# Nanobody swaps against Na(+)-translocating NADH-quinone reductase subunit F

Target, from bacterial Na(+)-translocating NADH-quinone reductase subunit F: MIASIHFEDDQKTVQVEASQPLTKICDEHPASILFGCRSVACGTCLIEVMSGMDNLSPIKDEERILLDILVPDNPNLRLACQCVVQGDIRIRVAE

Starting nanobody, numbered sequentially along the chain: EVQLVESGGGLVQPGGSLRLSCAASGFTISDFRMSWVRQAPGKGLEWIGRIESSGGIKYNPSLESLVTISRDNSKNTLYLQMNSLRAEDTATYYCARWGAAYYHGNPLDIYWGQGTTVTVSS

Predicted structure:
């Protein structure tokens, strides 16, 4: 199954096999998303999911707790390093 | 050594104002997202607001009319101005550094201050 990822900041779309970590996709297809710890420890990889939230792996407790404490104002945010891409998404670096 | 030190808490009467400070050392505050969060006695953490590395500010809508976040990059200090204080604003107030604007080296972990306590009482 092929997933289409649109990187809004970069104005580019890549096609990848589904079930790939977003970290791996960005390693192979460089984009504007900045990664730090690649765990829930820093929050550097914060992105806004403009469409396709249901096409990302479910949010786990550590990620939800962090986002609820620090950025509860926008429900469309995820940590890119915690995402596995299951289908089409459109994303951008969060502000 | 990354440190955040909150100060400016104390006892204040209802209707009063306070300015809290969060003095940072070991990093440059404009390179990170900085947030204010509070915890009332016996309650969970409540988000107050944040300032992005770029300077953009977001507030908890329920508090937006009562608080102002600012930073002074020359003093490496984050501020929280609070006005029209009420008993329900009694809490320990924490600042946090997170979400680096660029990779600056290790550690990039979220750092919390020890907090400053505000008591609003007659």
């Amino acid at each position: 199954m092929i997933a289409s990822i649109h990187f809004e900041d970069d104005q580019k779309t890549v096609q990848v096999e589904a079930s790939q970590p977003l970290t791996k996709i960005c390693d192979e297809h460089p984009a504007s998303i900045l990664f730090g710890c690649r765990s829930v420890a820093c929050g550097t990889c914060l992105i806004e999911v403009m469409s396709g939230m249901d096409n990302l792996s479910p949010i786990k407790d550590e990620e939800r707790i962090l986002l609820d404490i620090l950025v509860p104002d926008n429900p469309n945010l995820r940590l890119a390093c915690q995402c596995v891409v299951q289908g089409d998404i459109r994303i951008r670096v969060a502000e | 050594e990354v440190q955040l030190v909150e100060s400016g808490g104390g006892l204040v009467q209802p209707g009063g104002s306070l300015r809290l400070s969060c003095a940072a050392s070991g990093f440059t505050i404009s390179d990170f997202r900085m947030s204010w969060v509070r915890q009332a006695p016996g309650k969970g953490l409540e988000w107050i607001g944040r300032i992005e590395s770029s300077g953009g500010i977001k507030y908890n809508p329920s508090l937006e009319s009562l608080v102002t976040i600012s930073r002074d990059n020359s003093k490496n200090t984050l501020y929280l101005q609070m006005n029209s204080l009420r008993a329900e604003d009694t809490a320990t107030y924490y600042c946090a550094r997170w979400g680096a604007a660029y990779y600056h080296g290790n550690p990039l972990d979220i750092y919390w201050g020890q907090g400053t306590t505000v008591t609003v009482s007659s």

All structures and binding changes here are computed predictions, not measurements.

## Trial 1: R to I at position 50, A to G at position 100

What do these CDR2 and CDR3 swaps do together?

Prediction: They are predicted to destabilize the complex, so the starting design remains the current lead. Isoleucine cannot reproduce binder R50's salt bridge to target D73, and glycine may loosen the backbone through which binder A100 hydrogen-bonds to target T44. Either could be responsible.

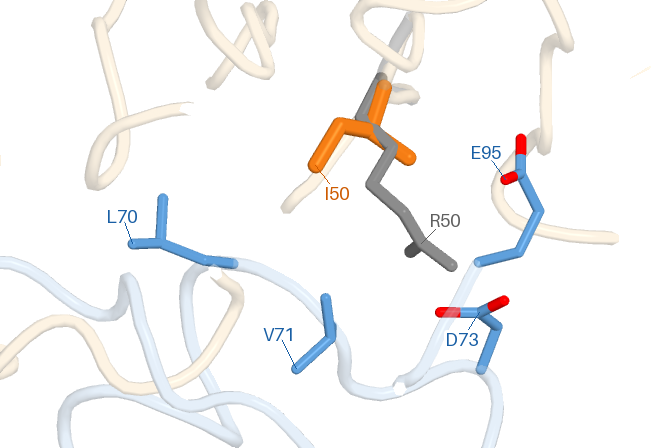
R (gray) to I (orange) at position 50, overlaid on the earlier pose, with target V71 and D73 in blue. These views use one predicted model apiece and draw its polar contacts as dashes; the description keeps to bonds found in a majority of the models.

## Trial 2: G to Y at position 99

What happens when a CDR3 glycine becomes aromatic?

Prediction: This variant is predicted to bind more weakly. Binder G99 shares a backbone hydrogen bond with target C42. The variant cannot be placed reliably, but such a close approach probably leaves little room for a ring.

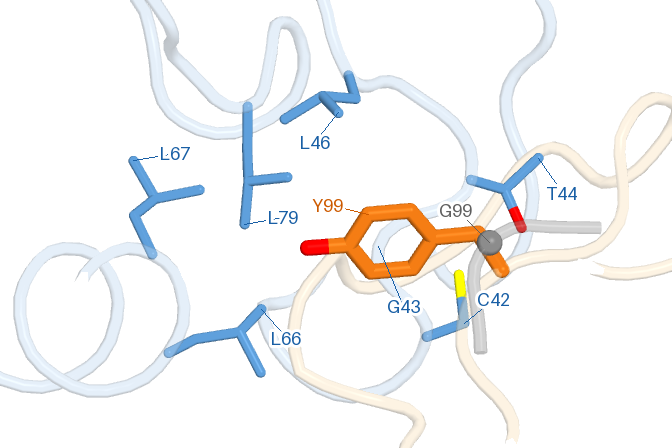
G to Y at position 99, overlaid on the earlier pose near target C42, G43 and T44.

## Trial 3: W to L at position 98

How does leucine compare with tryptophan?

Prediction: Weaker binding is predicted. Binder W98 rests against target G43, L46, L70 and V71. Leucine's contacts are uncertain, but it is probably too small to span this nonpolar patch.

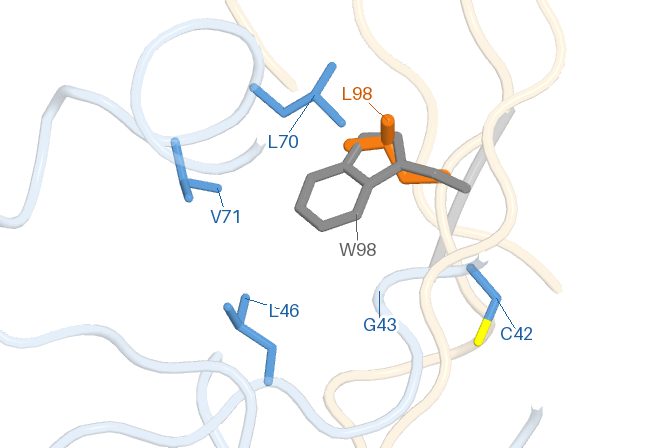
W to L at position 98, superimposed on the earlier pose with target L46, L70 and V71.

## Trial 4: W to L at position 98, Y to R at position 102

What if an arginine accompanies that leucine?

Prediction: The pair is predicted to destabilize the complex. Binder Y102 only grazes target L34, and neither new residue can be located with confidence. Losing binder W98's broad packing could be explanation enough, leaving arginine's effect unknown.

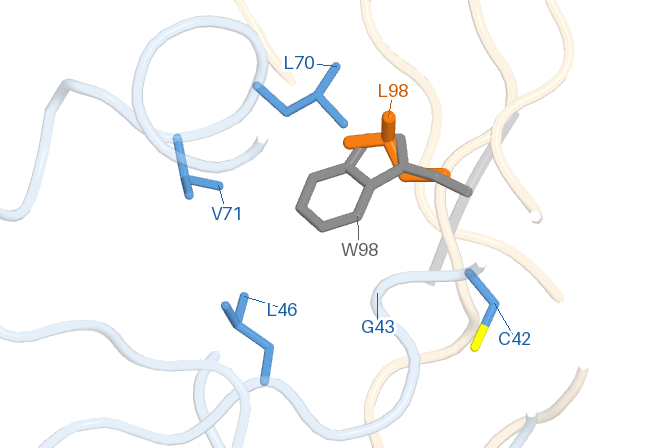
W to L at position 98 in the paired variant, overlaid on the earlier pose near target L46 and L70.

## Trial 5: G to P at position 56

What does a more rigid residue do in CDR2?

Prediction: The nanobody is predicted to bind more weakly. Binder G56 has no consistent target contact and the variant's placement is uncertain, so contacts do not explain this. Proline's restricted backbone may distort the loop.

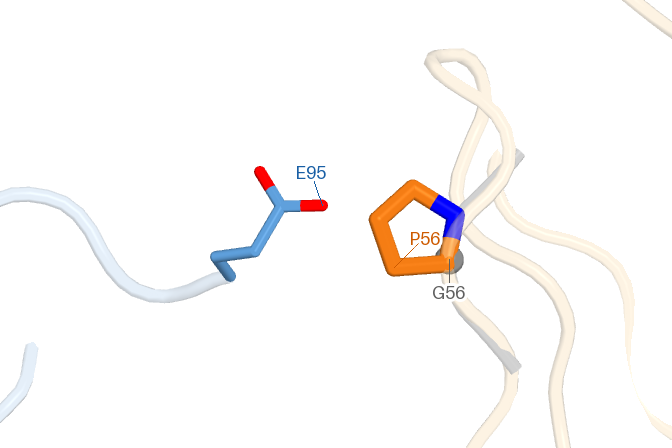
G to P at position 56, overlaid on the earlier pose with target E95.

## Trial 6: R to V at position 33

How does a short, nonpolar side chain fare in CDR1?

Prediction: Valine is predicted to destabilize the complex. Binder R33 lies against target L46 and hydrogen-bonds to the backbone of target A94. No dependable arrangement emerges for valine, which lacks arginine's reach and side-chain hydrogen-bond donors.

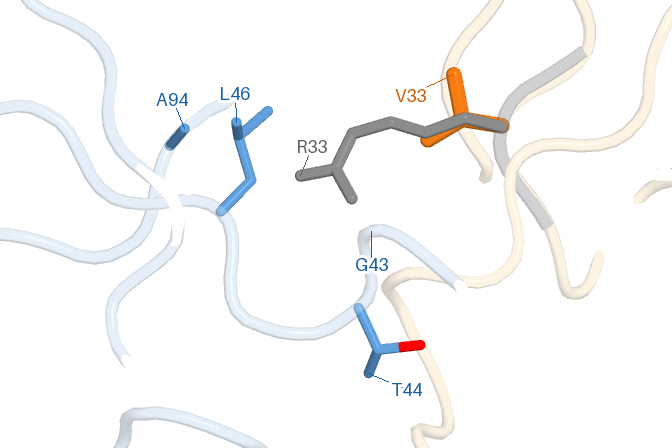
R to V at position 33, superimposed on the earlier pose with target L46 and A94.

## Trial 7: W to F at position 98

What about a different aromatic residue here?

Prediction: The variant is predicted to bind more weakly. Phenylalanine's contacts are unresolved, but its single ring may cover less of the patch around target L46, L70 and V71. Together with leucine's result, this suggests that tryptophan's size and shape matter.

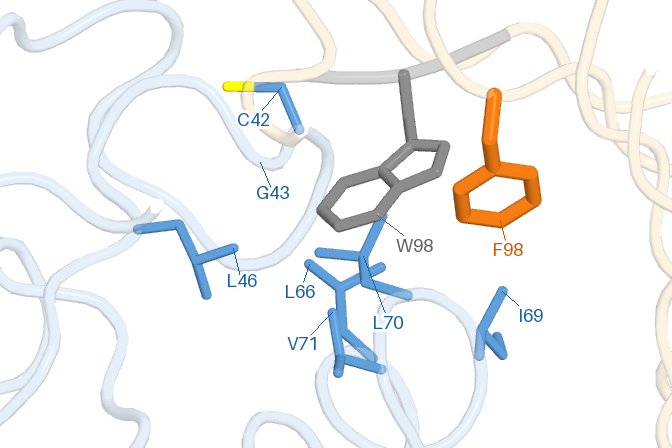
W to F at position 98, with target G43, L46, L70 and V71.

## Trial 8: A to Y at position 96, Y to F at position 103

What follows from adding one tyrosine and replacing another?

Prediction: A less stable complex is predicted. Binder A96 brushes target L70, and binder Y103 brushes target L34. These faint contacts explain little, and the variant has no reliable placement. Crowding at position 96 is possible, but neither swap is tested alone.

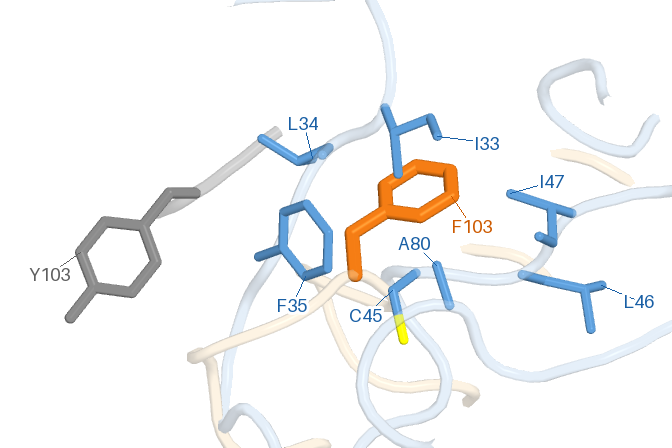
Y to F at position 103, overlaid on the earlier pose near target L34 and F35.

## Trial 9: S to T at position 54, A to V at position 100

How do two branched side chains affect the complex?

Prediction: They are predicted to destabilize it. Binder S54 hydrogen-bonds to target E95, and the backbone of binder A100 to target T44. The new contacts are unclear, though branching beside the backbone could crowd either site.

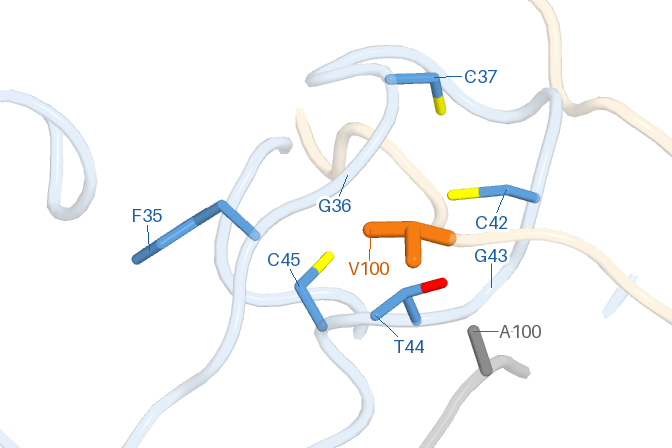
A to V at position 100, superimposed on the earlier pose with target C42, G43 and T44.

## Trial 10: L to P at position 108

What does a more rigid residue do in CDR3?

Prediction: Proline is predicted to stabilize the complex, and this variant becomes the current lead. Binder L108 lightly contacts target G36 and C42, while proline grazes only the latter. Contacts do not explain the gain; proline may hold the loop in a suitable shape.

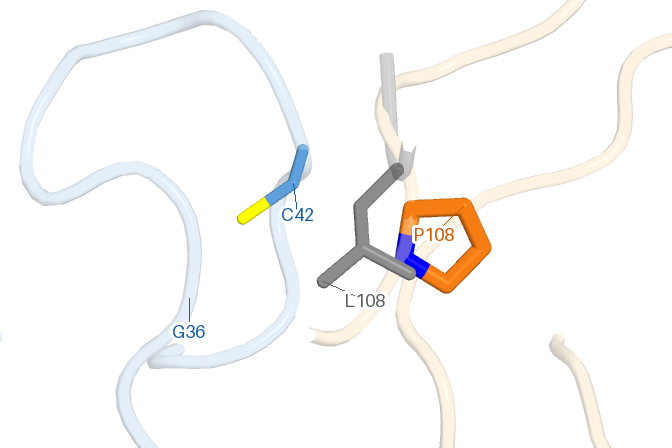
L to P at position 108, with target G36 and C42.

## Trial 11: R to K at position 33, S to L at position 54

What happens with lysine in CDR1 and leucine in CDR2?

Prediction: Binding is predicted to be far weaker than the current lead's. Binder R33 meets target L46 and A94, while binder S54 has no persistent contact in this lead. The variant's fit is unresolved. Lysine keeps the charge but may miss arginine's hydrogen-bond geometry, and leucine's bulk could also contribute.

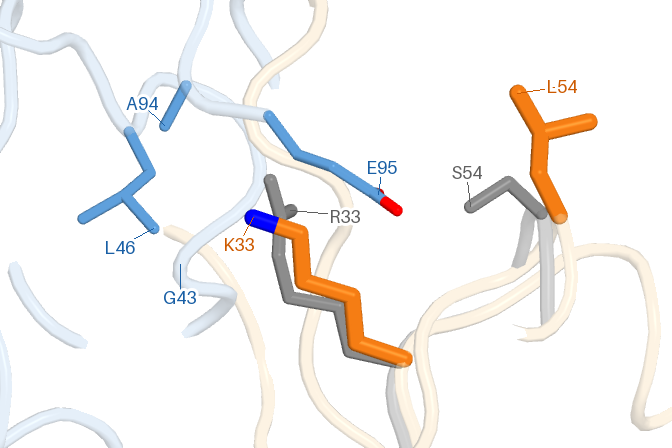
R to K at position 33 and S to L at position 54, overlaid on the earlier pose with target L46, A94 and E95.

## Trial 12: P to D at position 107

How does an added negative charge affect CDR3?

Prediction: It is predicted to destabilize the complex greatly. Binder P107 sits against target G36 and T44, and aspartate cannot be confidently positioned. Bringing a charge against these uncharged residues may cost more than losing proline's packing.

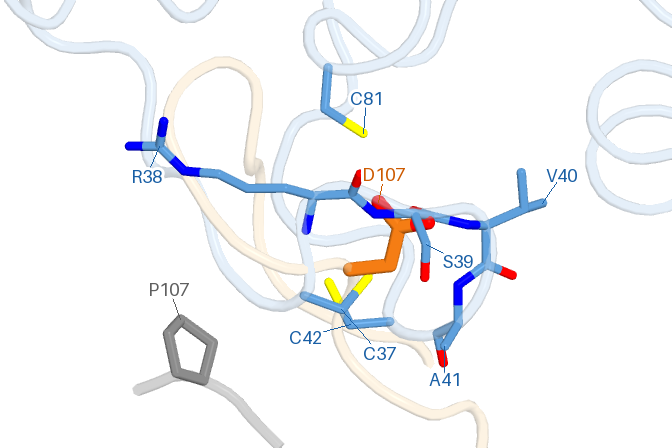
P to D at position 107, superimposed on the earlier pose near target C37, A41 and C42.

## Trial 13: P to R at position 107, D to S at position 109

What if the loop becomes more positive?

Prediction: This variant is predicted to bind much more weakly. In the current lead, binder P107 meets target G36 and T44, and binder D109 meets target A41. The new contacts are uncertain. Position 107 may disfavor either charge, although the second swap clouds that inference.

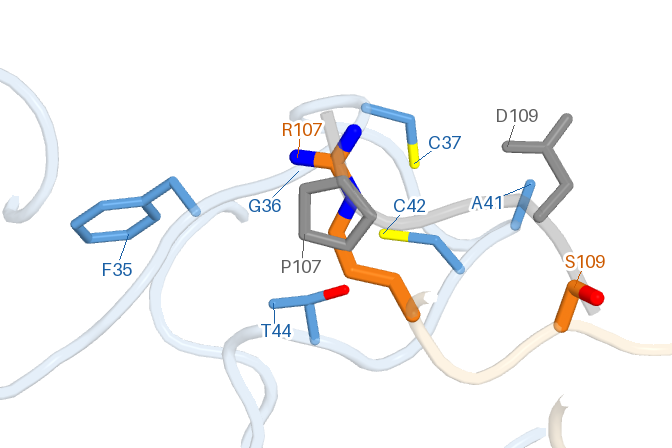
P to R at position 107 and D to S at position 109, with target G36, A41 and T44.

## Trial 14: A to S at position 100

What difference does one hydroxyl make?

Prediction: A far less stable complex is predicted. Binder A100 bonds to target T44 through its backbone, which serine could also do, so that contact alone offers no explanation. Serine's placement is unclear, but its hydroxyl may lack room or a partner.

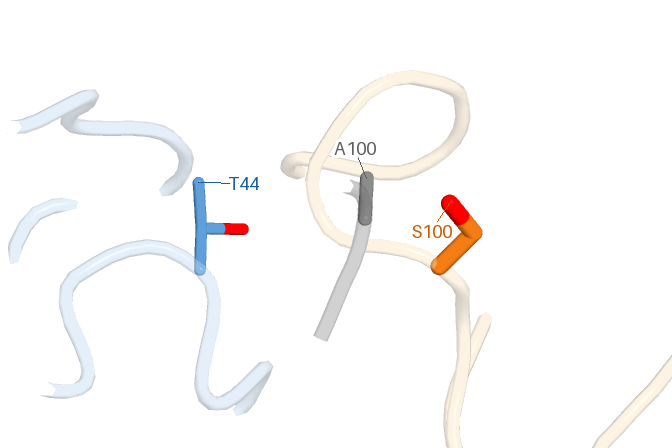
A to S at position 100, with target T44.

## Trial 15: G to L at position 56

How does leucine fare in place of this CDR2 glycine?

Prediction: The variant is predicted to bind more tightly and becomes the current lead, retaining binder P108. Where glycine has no consistent contact, leucine just reaches target E95. It may add a little packing without the backbone restriction that proline imposes.

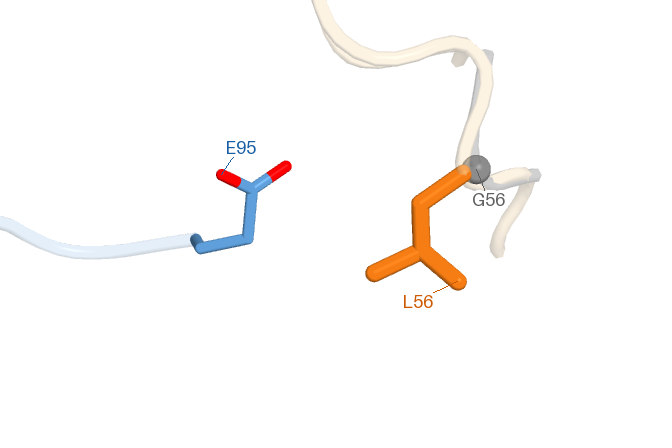
G to L at position 56, with target E95.

## Trial 16: A to F at position 100

What does a large ring do here?

Prediction: It is predicted to destabilize the complex severely. The variant has no trustworthy fit, but the ring may push binder position 100 away from its backbone bond to target T44. Alongside serine's result, this suggests a preference for a small, nonpolar side chain.

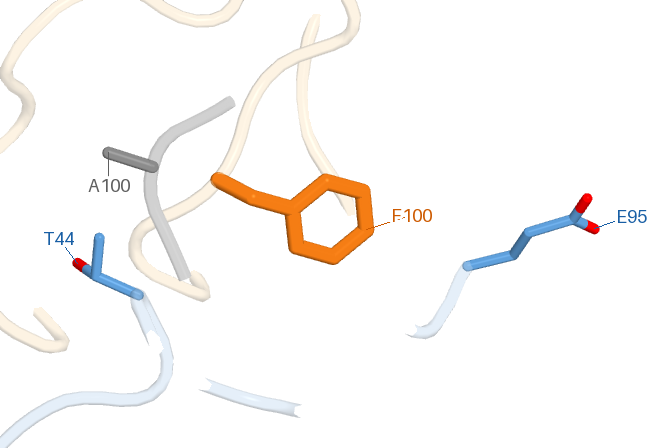
A to F at position 100, with target T44 and E95.

## Trial 17: S to F at position 54

What happens when a CDR2 serine becomes aromatic?

Prediction: Much weaker binding is predicted. In the current lead, binder S54 again hydrogen-bonds to target E95. Phenylalanine's contacts are unknown. Since serine's bond comes and goes between leads, a bulky, oily ring beside an acidic residue may be the larger problem.

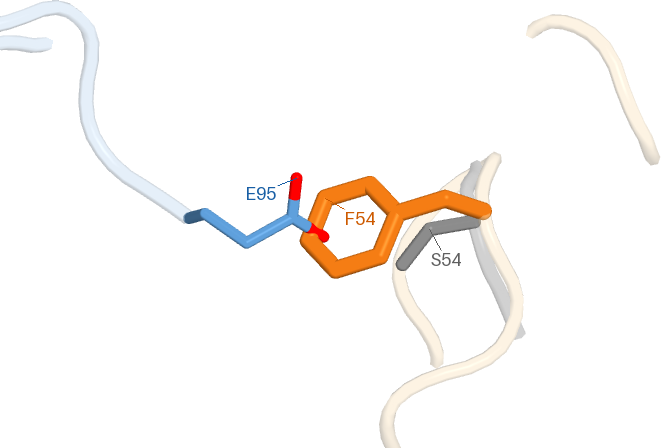
S to F at position 54, overlaid on the earlier pose with target E95.

## Trial 18: E to N at position 52, P to S at position 107

What do two neutral, polar replacements do together?

Prediction: They are predicted to stabilize the complex greatly, and both join the current lead. Binder E52 lies against target E95, putting negative charges together. Asparagine keeps the packing and plausibly relieves the repulsion. Binder S107 gives up proline's contacts with target G36 and T44 and makes no lasting ones itself.

Elsewhere, binder R33 gains a hydrogen bond to the backbone of target E95, and binder P108 settles against target G36 and C42. Binder S54 loses its bond to target E95, while binder V37 and D109 stop packing against target I69 and A41, respectively. Neither swap can be credited alone.

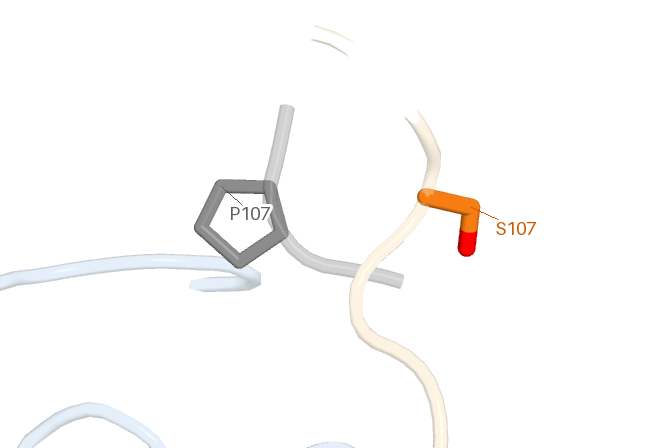
P to S at position 107, with the old binder overlaid on the new pose and no target residue near enough to draw.

## Trial 19: R to N at position 33

How does asparagine compare with arginine in CDR1?

Prediction: The variant is predicted to bind far more weakly. Binder R33 now hydrogen-bonds to the backbones of target A94 and E95. Asparagine can also donate hydrogen bonds, but its placement is uncertain and it is probably too short to reach them.

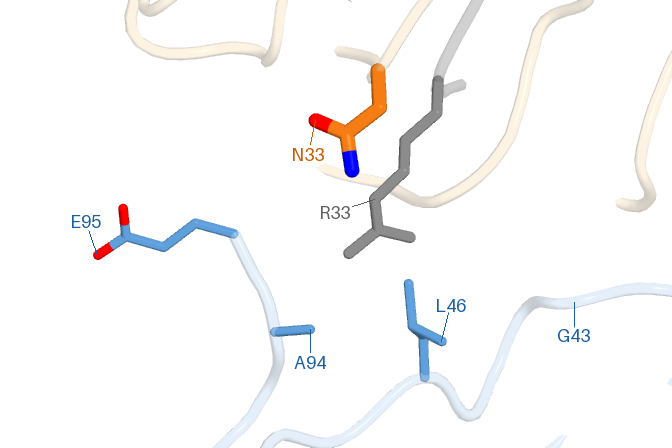
R to N at position 33, with target L46, A94 and E95.

## The final design

The best design overall comes from trial 18. It carries E to N at position 52, G to L at position 56, P to S at position 107 and L to P at position 108. Its interface is confidently modelled, and it is predicted to bind far more tightly than the start.

Final nanobody: EVQLVESGGGLVQPGGSLRLSCAASGFTISDFRMSWVRQAPGKGLEWIGRINSSGLIKYNPSLESLVTISRDNSKNTLYLQMNSLRAEDTATYYCARWGAAYYHGNSPDIYWGQGTTVTVSS

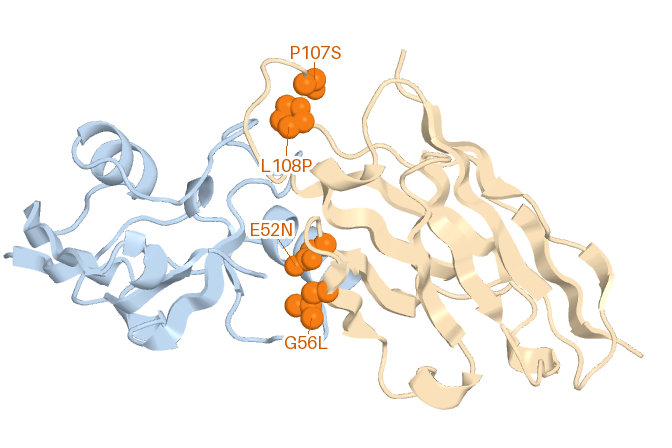
The final complex, with the target pale blue, the binder pale orange and side chains that differ from the start as orange spheres.

## What does this target want from a binder?

The predictions favor broad nonpolar packing beside a close backbone fit. Tryptophan at binder position 98 covers target G43, L46, L70 and V71, and is preferred to leucine or phenylalanine. The small binder residues G99 and A100 bond through their backbones to target C42 and T44. Proline is favored at binder position 108, against target G36 and C42.

Binder I110 adds a backbone bond to target A41, while framework residues L45, W47 and W112 cover the stretch from target I69 to D73. These binder positions are never varied, so their preferences remain untested.

Around the target's end, the predictions favor a long hydrogen-bond donor, arginine, at binder position 33, and leucine at 56. They also support neutral N52 in the binder beside target E95, positive R50 opposite target D73, and a small, uncharged serine at binder position 107, though these choices rest on paired swaps.

In the binder, the predictions argue against shrinking positions 33 or 98, adding bulk at 54, 99 or 100, adding a hydroxyl at 100, and placing proline at 56. They also disfavor aspartate, and possibly any charge, at 107.